# Designing a minibinder against a Klosneuvirinae NFACT RNA-binding domain-containing protein

Target sequence: MVKEDDSYPNNKIKIGENKEENDTLVKSAKDTDIWFHLSNLPSCHVILECDKKNEATKDMIRYCAQLVKQNTKYKNFSKLKVTYTEIRNVRRTSTVGMVILKGKTNDIVI

Starting binder: GISSELLERIIRMAKEALKEILEELGIEVPEDQEYIVHADDESVNIEFPGNINVYYDLEEVEQ

In silico complex, binder last:
């Protein structure tokens, strides 16, 4: 079941916990929503819902990156890299659970 | 770890998916491209040239 986080009332956060949930989140997300995943490590997908009236802030980005880390077996590691990008740069494939990032991506170390 | 046979299959699937996406976007599909693989028994992540990254999280059997 997809988890939701209500910490930012105008920017809902959704967390996928398996490949079917992750696929559904990416399929239903808006191009302006932000996708988060550990860099090159196994990870849940986290989606921060954004639009022109409710843009992501630095605090929100750091919070979502921490949320990704907390939902993995790496939660007690120091200095994990998290990749984030707008959903417009994330493409679903015919293989459920496989996504392709094309375009600008960003990293934050948590 | 992941078996070499499973890894090769996943890389082929990623290349096919990338080809389909590039063709849909009208981008020429490179034939001879280098890539970097990050793989274990839980995920396969592939870096292709041109800021292209494939992420695939393997799902474990829950039993």
């Amino acid at each position: 079941m997809v988890k939701e986080d209500d910490s930012y009332p105008n920017n809902k956060i959704k967390i996928g916990e398996n490949k079917e949930e992750n696929d559904t989140l990416v399929k239903s997300a808006k191009d302006t929503d932000i996708w988060f995943h550990l860099s090159n490590l196994p990870s849940c997908h986290v989606i921060l819902e954004c639009d022109k009236k409710n843009e992501a802030t630095k605090d929100m980005i750091r919070y979502c990156a921490q949320l990704v880390k907390q939902n993995t077996k790496y939660k007690n590691f120091s200095k994990l890299k998290v990749t984030y990008t707008e959903i417009r740069n994330v493409r679903r494939t015919s293989t459920v659970g496989m996504v392709i990032l094309k375009g600008k991506t960003n990293d934050i170390v948590i | 770890g992941i078996s070499s046979e499973l890894l090769e299959r996943i890389i082929r699937m990623a290349k096919e998916a990338l080809k389909e996406i590039l063709e849909e976007l009208g981008i020429e599909v490179p034939e001879d491209q280098e890539y970097i693989v990050h793989a274990d028994d839980e995920s396969v992540n592939i870096e292709f040239p041109g800021n292209i990254n494939v992420y695939y999280d393997l799902e474990e059997v829950e039993q």

Every structure and binding outcome here is a computer prediction, not a measurement.

## Round 1

Problem: The binder's loop residue Glu42 touches target Pro42 and forms a salt bridge with target Lys73. Its third-strand Tyr56 rests on target Thr95, Gly97 and Met98. What do E42D and Y56W do together?

Solution: Predicted affinity decreases sharply, so the starting design remains the running best. No reliable binding arrangement emerges. The shorter acid may miss the lysine, or the larger ring may not fit.

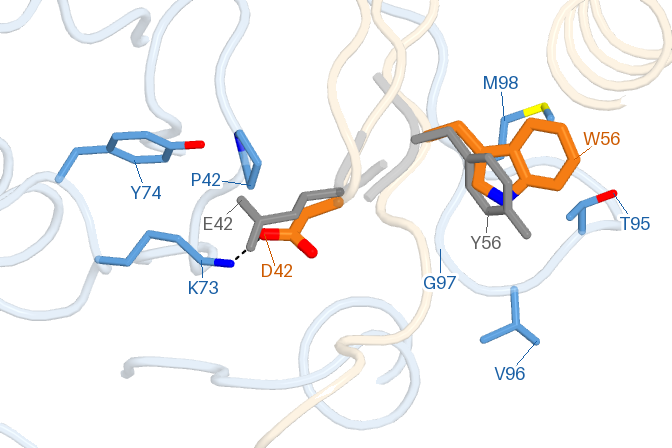
E42D and Y56W near target Pro42, Lys73, Thr95, Gly97 and Met98, with old side chains gray, new ones orange and target residues blue. Throughout, dashed lines are the polar contacts of just the one model drawn; only those that persist from model to model count as bonds in the text.

## Round 2

Problem: Binder Tyr55, in the third strand, lies against target Trp35 and His37, hydrogen-bonds to Thr83 and pairs backbones with Val99. How does Y55W fare?

Solution: It ranks far lower and is dropped. Tryptophan keeps target His37 and Val99 but leaves Trp35, touching Leu38, Ser39, Thr83 and Leu101. Other binder contacts with target Met98 and Asn40 disappear, suggesting that the bulkier ring shifts the binder.

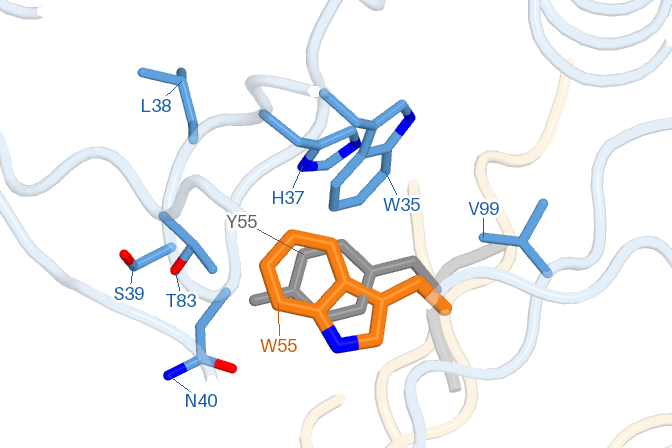
Y55W among target Trp35, His37, Leu38, Ser39, Thr83 and Val99.

## Round 3

Problem: What if the same binder tyrosine, beside target Trp35 and His37, undergoes Y55D?

Solution: The variant scores far below the running best and is discarded. Its placement on the target is uncertain. Aspartate probably leaves the ring's space unfilled and puts charge in a partly hydrophobic site.

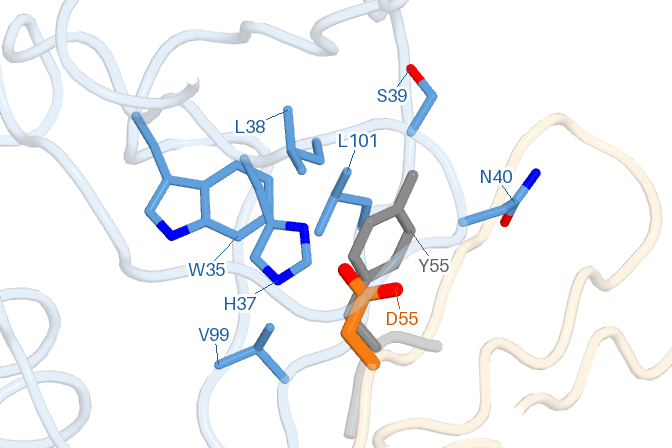
Y55D laid onto the earlier design's pose, near target Trp35, His37 and Val99.

## Round 4

Problem: Binder Asn53, also in the third strand, forms a backbone hydrogen bond with target Leu101. What does N53K change?

Solution: Predicted affinity increases, and this becomes the running best. The backbone bond survives, and lysine adds a hydrogen bond to target Thr105, plausibly through its longer reach. Binder Tyr55 also gains a bond to the backbone of target Asn40.

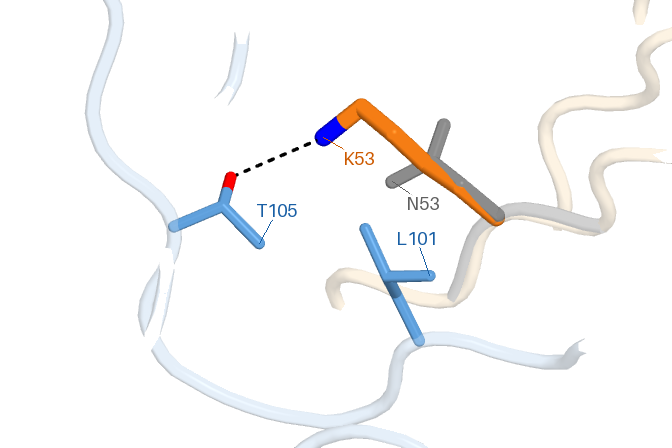
N53K beside target Leu101 and Thr105.

## Round 5

Problem: Binder Tyr55 now packs against target Trp35, His37 and Asn40, with hydrogen bonds to Thr83 and the Asn40 backbone. What happens when Y55F removes its hydroxyl?

Solution: The ranking is about level, and tyrosine stays. Phenylalanine loses those bonds but fits against target Trp35, His37, Thr83 and Leu101. The six-membered ring seems to matter more than the hydroxyl.

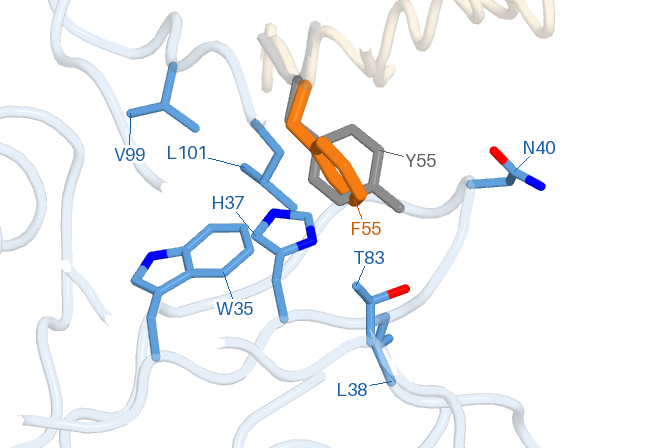
Y55F among target Trp35, His37, Asn40, Thr83 and Leu101.

## Round 6

Problem: The binder's loop residue Ile27 grazes target Lys102, while its first-strand Asp40 has no lasting contact. How do I27E and D40A fare?

Solution: The pair ranks higher and is carried forward. Binder Glu27 forms a salt bridge with target Lys102, and binder Ala40 only brushes target Asn40, Leu41 and Pro42. Charge pairing is a plausible cause, though this round cannot separate the substitutions.

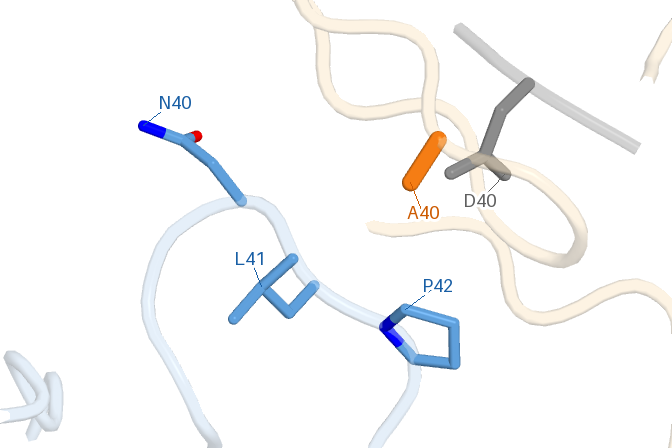
D40A beside target Asn40, Leu41 and Pro42.

## Round 7

Problem: Binder Glu27 pairs with target Lys102, and the binder's loop residue Leu58 lightly touches target Lys19. What follows from E27R and L58I?

Solution: Predicted affinity decreases steeply, and neither is kept. Binder Arg27 puts positive charge near target Lys102, binder Ile58 has no stable contact, and binder Leu25 loses its packing. Repulsion is a likely contributor.

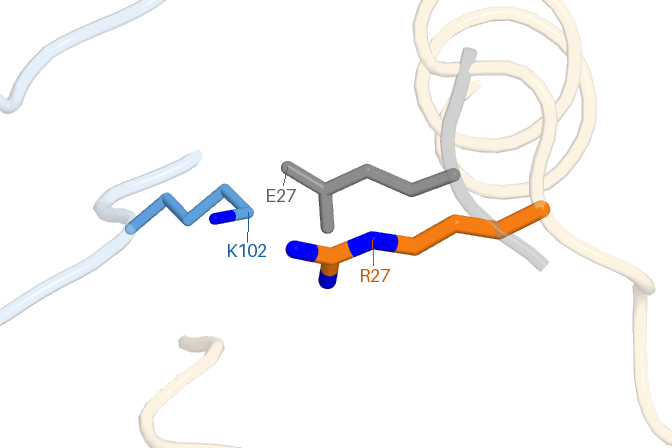
E27R near target Lys102.

## Round 8

Problem: Leu25, in the binder's helix, lies against target Arg91 and Lys102. The binder's loop residue Asp41 forms a salt bridge with target Lys73. What do L25W and D41N do?

Solution: They score far below the running best and are set aside. Binder Trp25 touches the same partners, but binder Asn41 holds no contact. The lost salt bridge may be responsible, as may tryptophan's bulk.

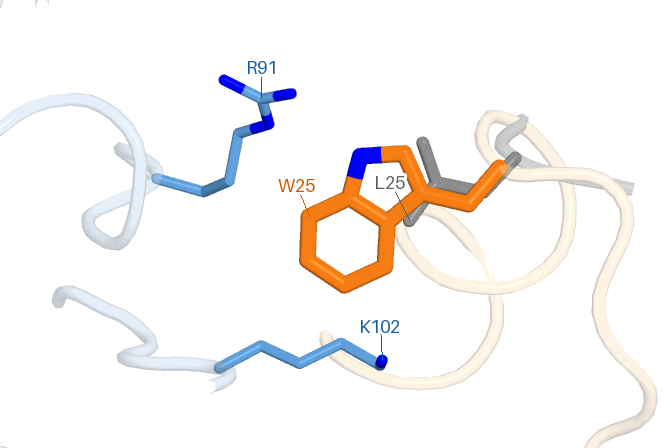
L25W against target Arg91 and Lys102.

## Round 9

Problem: Binder Asp57, in the third strand, hydrogen-bonds to target His37 and the backbones of target Ser43 and Gly97. How does the similarly shaped D57N compare?

Solution: It ranks lower, so aspartate stays. These bonds all persist and do not explain the drop. A charged carboxylate may simply accept hydrogen bonds more strongly than a neutral amide.

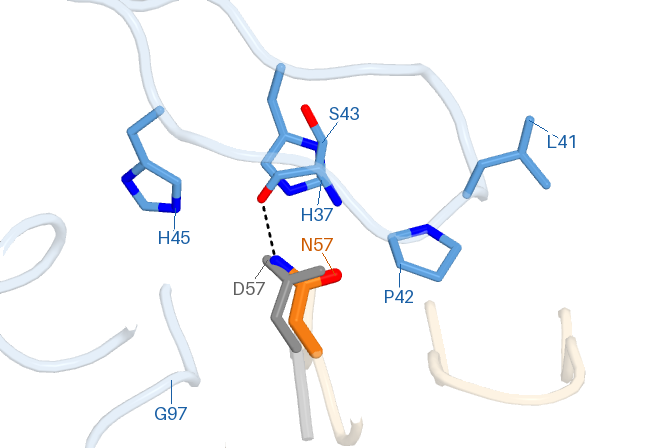
D57N near target His37, Ser43 and Gly97.

## Round 10

Problem: Binder Ala40 skims target Asn40, Leu41 and Pro42. What does the reversal A40D do?

Solution: Predicted affinity is essentially unchanged, and alanine is retained. Aspartate only grazes target Pro42 and Tyr74. This indifference points to I27E as the main source of the gain in round 6.

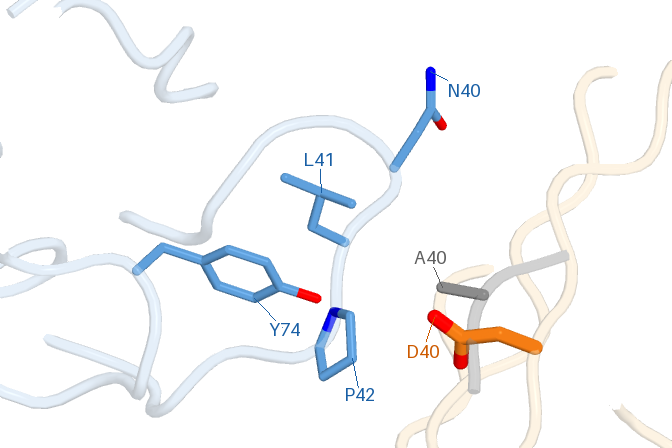
A40D near target Asn40, Leu41, Pro42 and Tyr74.

## Round 11

Problem: Binder Leu25 touches target Arg91 and Lys102, and binder Glu27 pairs with that lysine. How do L25Y and E27Y fare?

Solution: The design ranks much lower and is dropped. Binder Tyr25 packs against and hydrogen-bonds to target Arg91, while binder Tyr27 finds no regular partner. Neither holds target Lys102, which probably accounts for much of the loss.

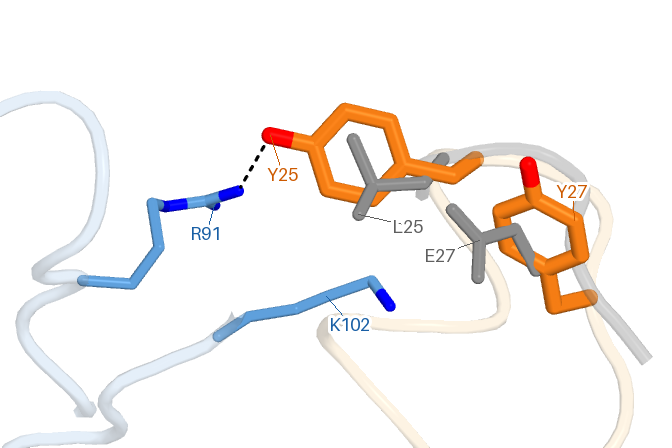
L25Y and E27Y near target Arg91 and Lys102.

## Round 12

Problem: The binder's loop residue Asn51 packs against target Gly103 and bonds to its backbone. What happens when N51A accompanies L25V, beside target Arg91 and Lys102?

Solution: Predicted affinity decreases greatly, leaving the running best in place. Binder Val25 loses touch with the target, binder Ala51 makes only glancing contacts, and the salt bridge from binder Glu27 disappears. The smaller side chains may jointly loosen the hold around target Lys102.

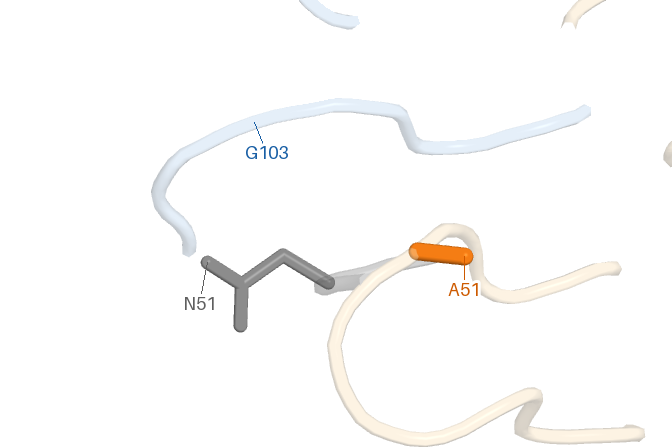
N51A beside target Gly103.

## Round 13

Problem: Binder Leu25 rests on target Arg91 and Lys102, and binder Lys53 bonds to target Leu101 and Thr105. What do L25E and K53N yield?

Solution: They score about even with the running best and are not adopted. Binder Glu25 forms salt bridges with both basic residues, while binder Asn53 loses target Thr105. Since lysine helped in round 4, a gain at position 25 may be offsetting its removal.

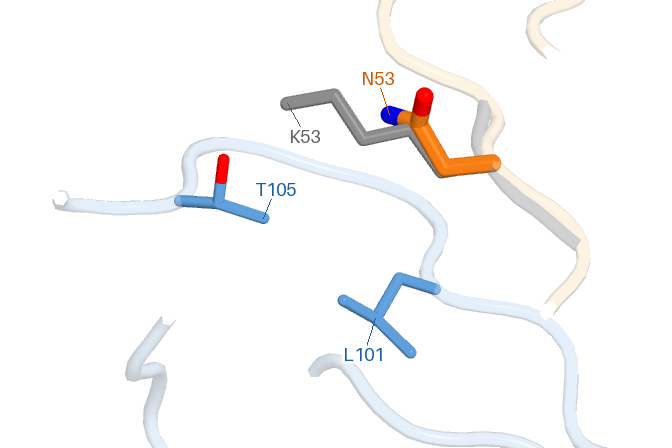
K53N beside target Leu101 and Thr105.

## Round 14

Problem: Binder Tyr55 contacts target Trp35, His37, Thr83, Val99 and Leu101, whereas the binder's loop residue Glu59 has no consistent partner. How do Y55F and E59D fare together?

Solution: Predicted affinity increases, giving a new running best. Binder Phe55 gives up the hydrogen bond to target Thr83, keeps the other contacts and adds target Ser39. Binder Asp59 has no steady partner either. Y55F alone was neutral in an earlier background, so the source of the gain is unclear.

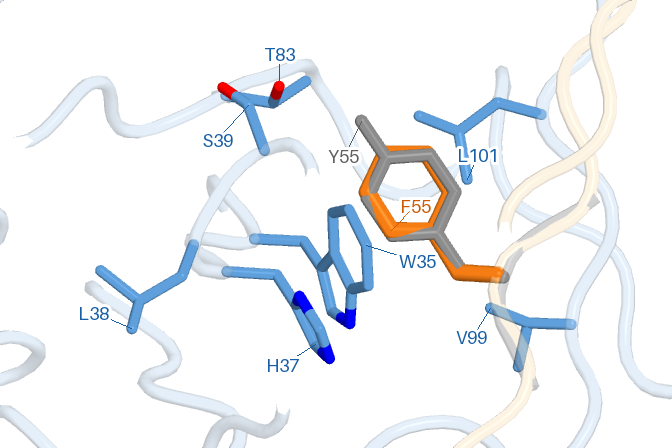
Y55F among target Trp35, His37, Ser39, Thr83, Val99 and Leu101.

## Round 15

Problem: Ile21, in the binder's helix, touches target Arg91 and Ile100, and its first-strand His38 touches target Asn40. What do I21V and H38F do?

Solution: The ranking hardly moves, and neither is kept. Binder Phe38 retains target Asn40. Binder Val21 keeps target Arg91 but loses Ile100, which binder Leu18 now touches, perhaps compensating.

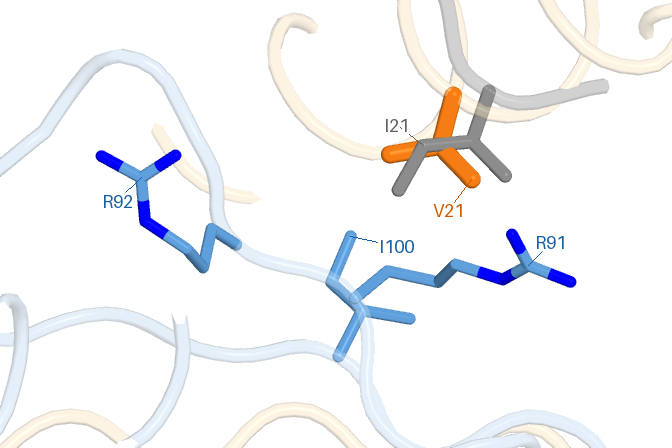
I21V near target Arg91 and Ile100.

## Round 16

Problem: The binder's second-strand Ser43 lies against target Leu41 and Pro42, and its Tyr56 covers target Thr95, Gly97 and Met98. What comes of S43Q and Y56F?

Solution: The pair scores below the running best and is not kept. Binder Phe56 retains its partners, and binder Gln43 adds packing with target Asn40 and a bond to the backbone of target Leu41. However, binder His38 loses target Asn40, and binder Asp57 loses its bond to target Ser43. Glutamine may crowd this loop, though the missing hydroxyl could also matter.

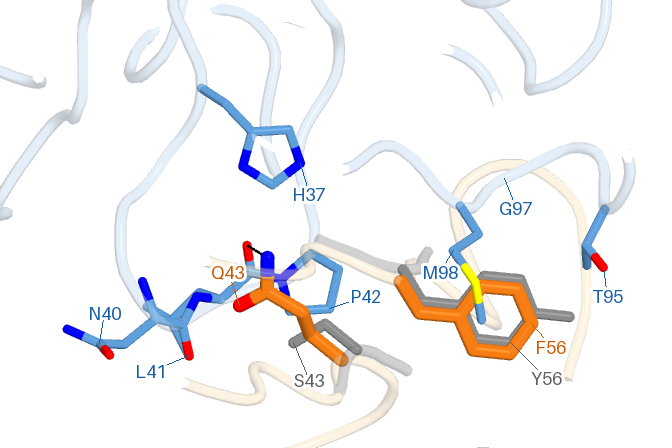
S43Q and Y56F near target Asn40, Leu41, Pro42, Thr95, Gly97 and Met98.

## What the predictions favor

The best design is that of round 14, carrying I27E, D40A, N53K, Y55F and E59D. It ranks far above the start, with a confidently predicted interface.

Final binder: GISSELLERIIRMAKEALKEILEELGEEVPEDQEYIVHAADESVNIEFPGNIKVFYDLDEVEQ

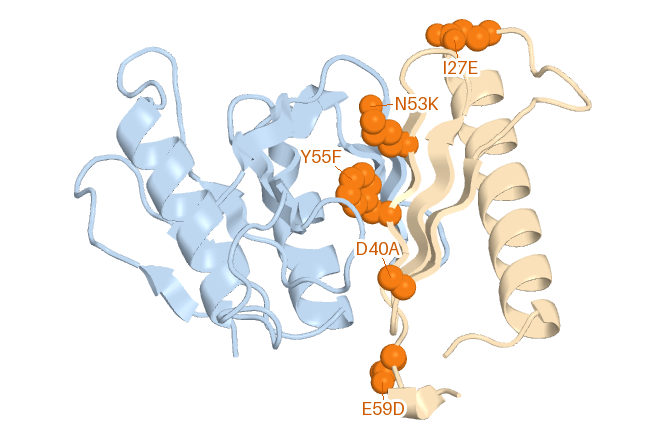
The final complex, with the target pale blue, the binder pale orange and side chains that differ from the start as orange spheres.

The predictions favor a binder whose residues 51 to 57 run along target Gly97 to Gly103, secured by backbone hydrogen bonds. That stretch does best with lysine at 53 reaching target Thr105, phenylalanine or tyrosine at 55 against target Trp35 and His37, and aspartate at 57. The binder's Val54, Tyr56 and nonpolar helix face cover target Met98 and Ile100.

Acids suit the target's basic residues: binder Glu27 faces Lys102, and binder Asp41 and Glu42 face Lys73. Binder position 25 works with leucine and possibly glutamate, while position 40 accepts alanine or aspartate.

The clearest things to avoid in the binder are tryptophan or aspartate at 55 and asparagine at 57. Evidence from paired substitutions also argues, less firmly, against removing or shortening the acids at 27, 41 and 42, placing valine or an aromatic ring at 25, and changing Ser43, Asn51 or Tyr56.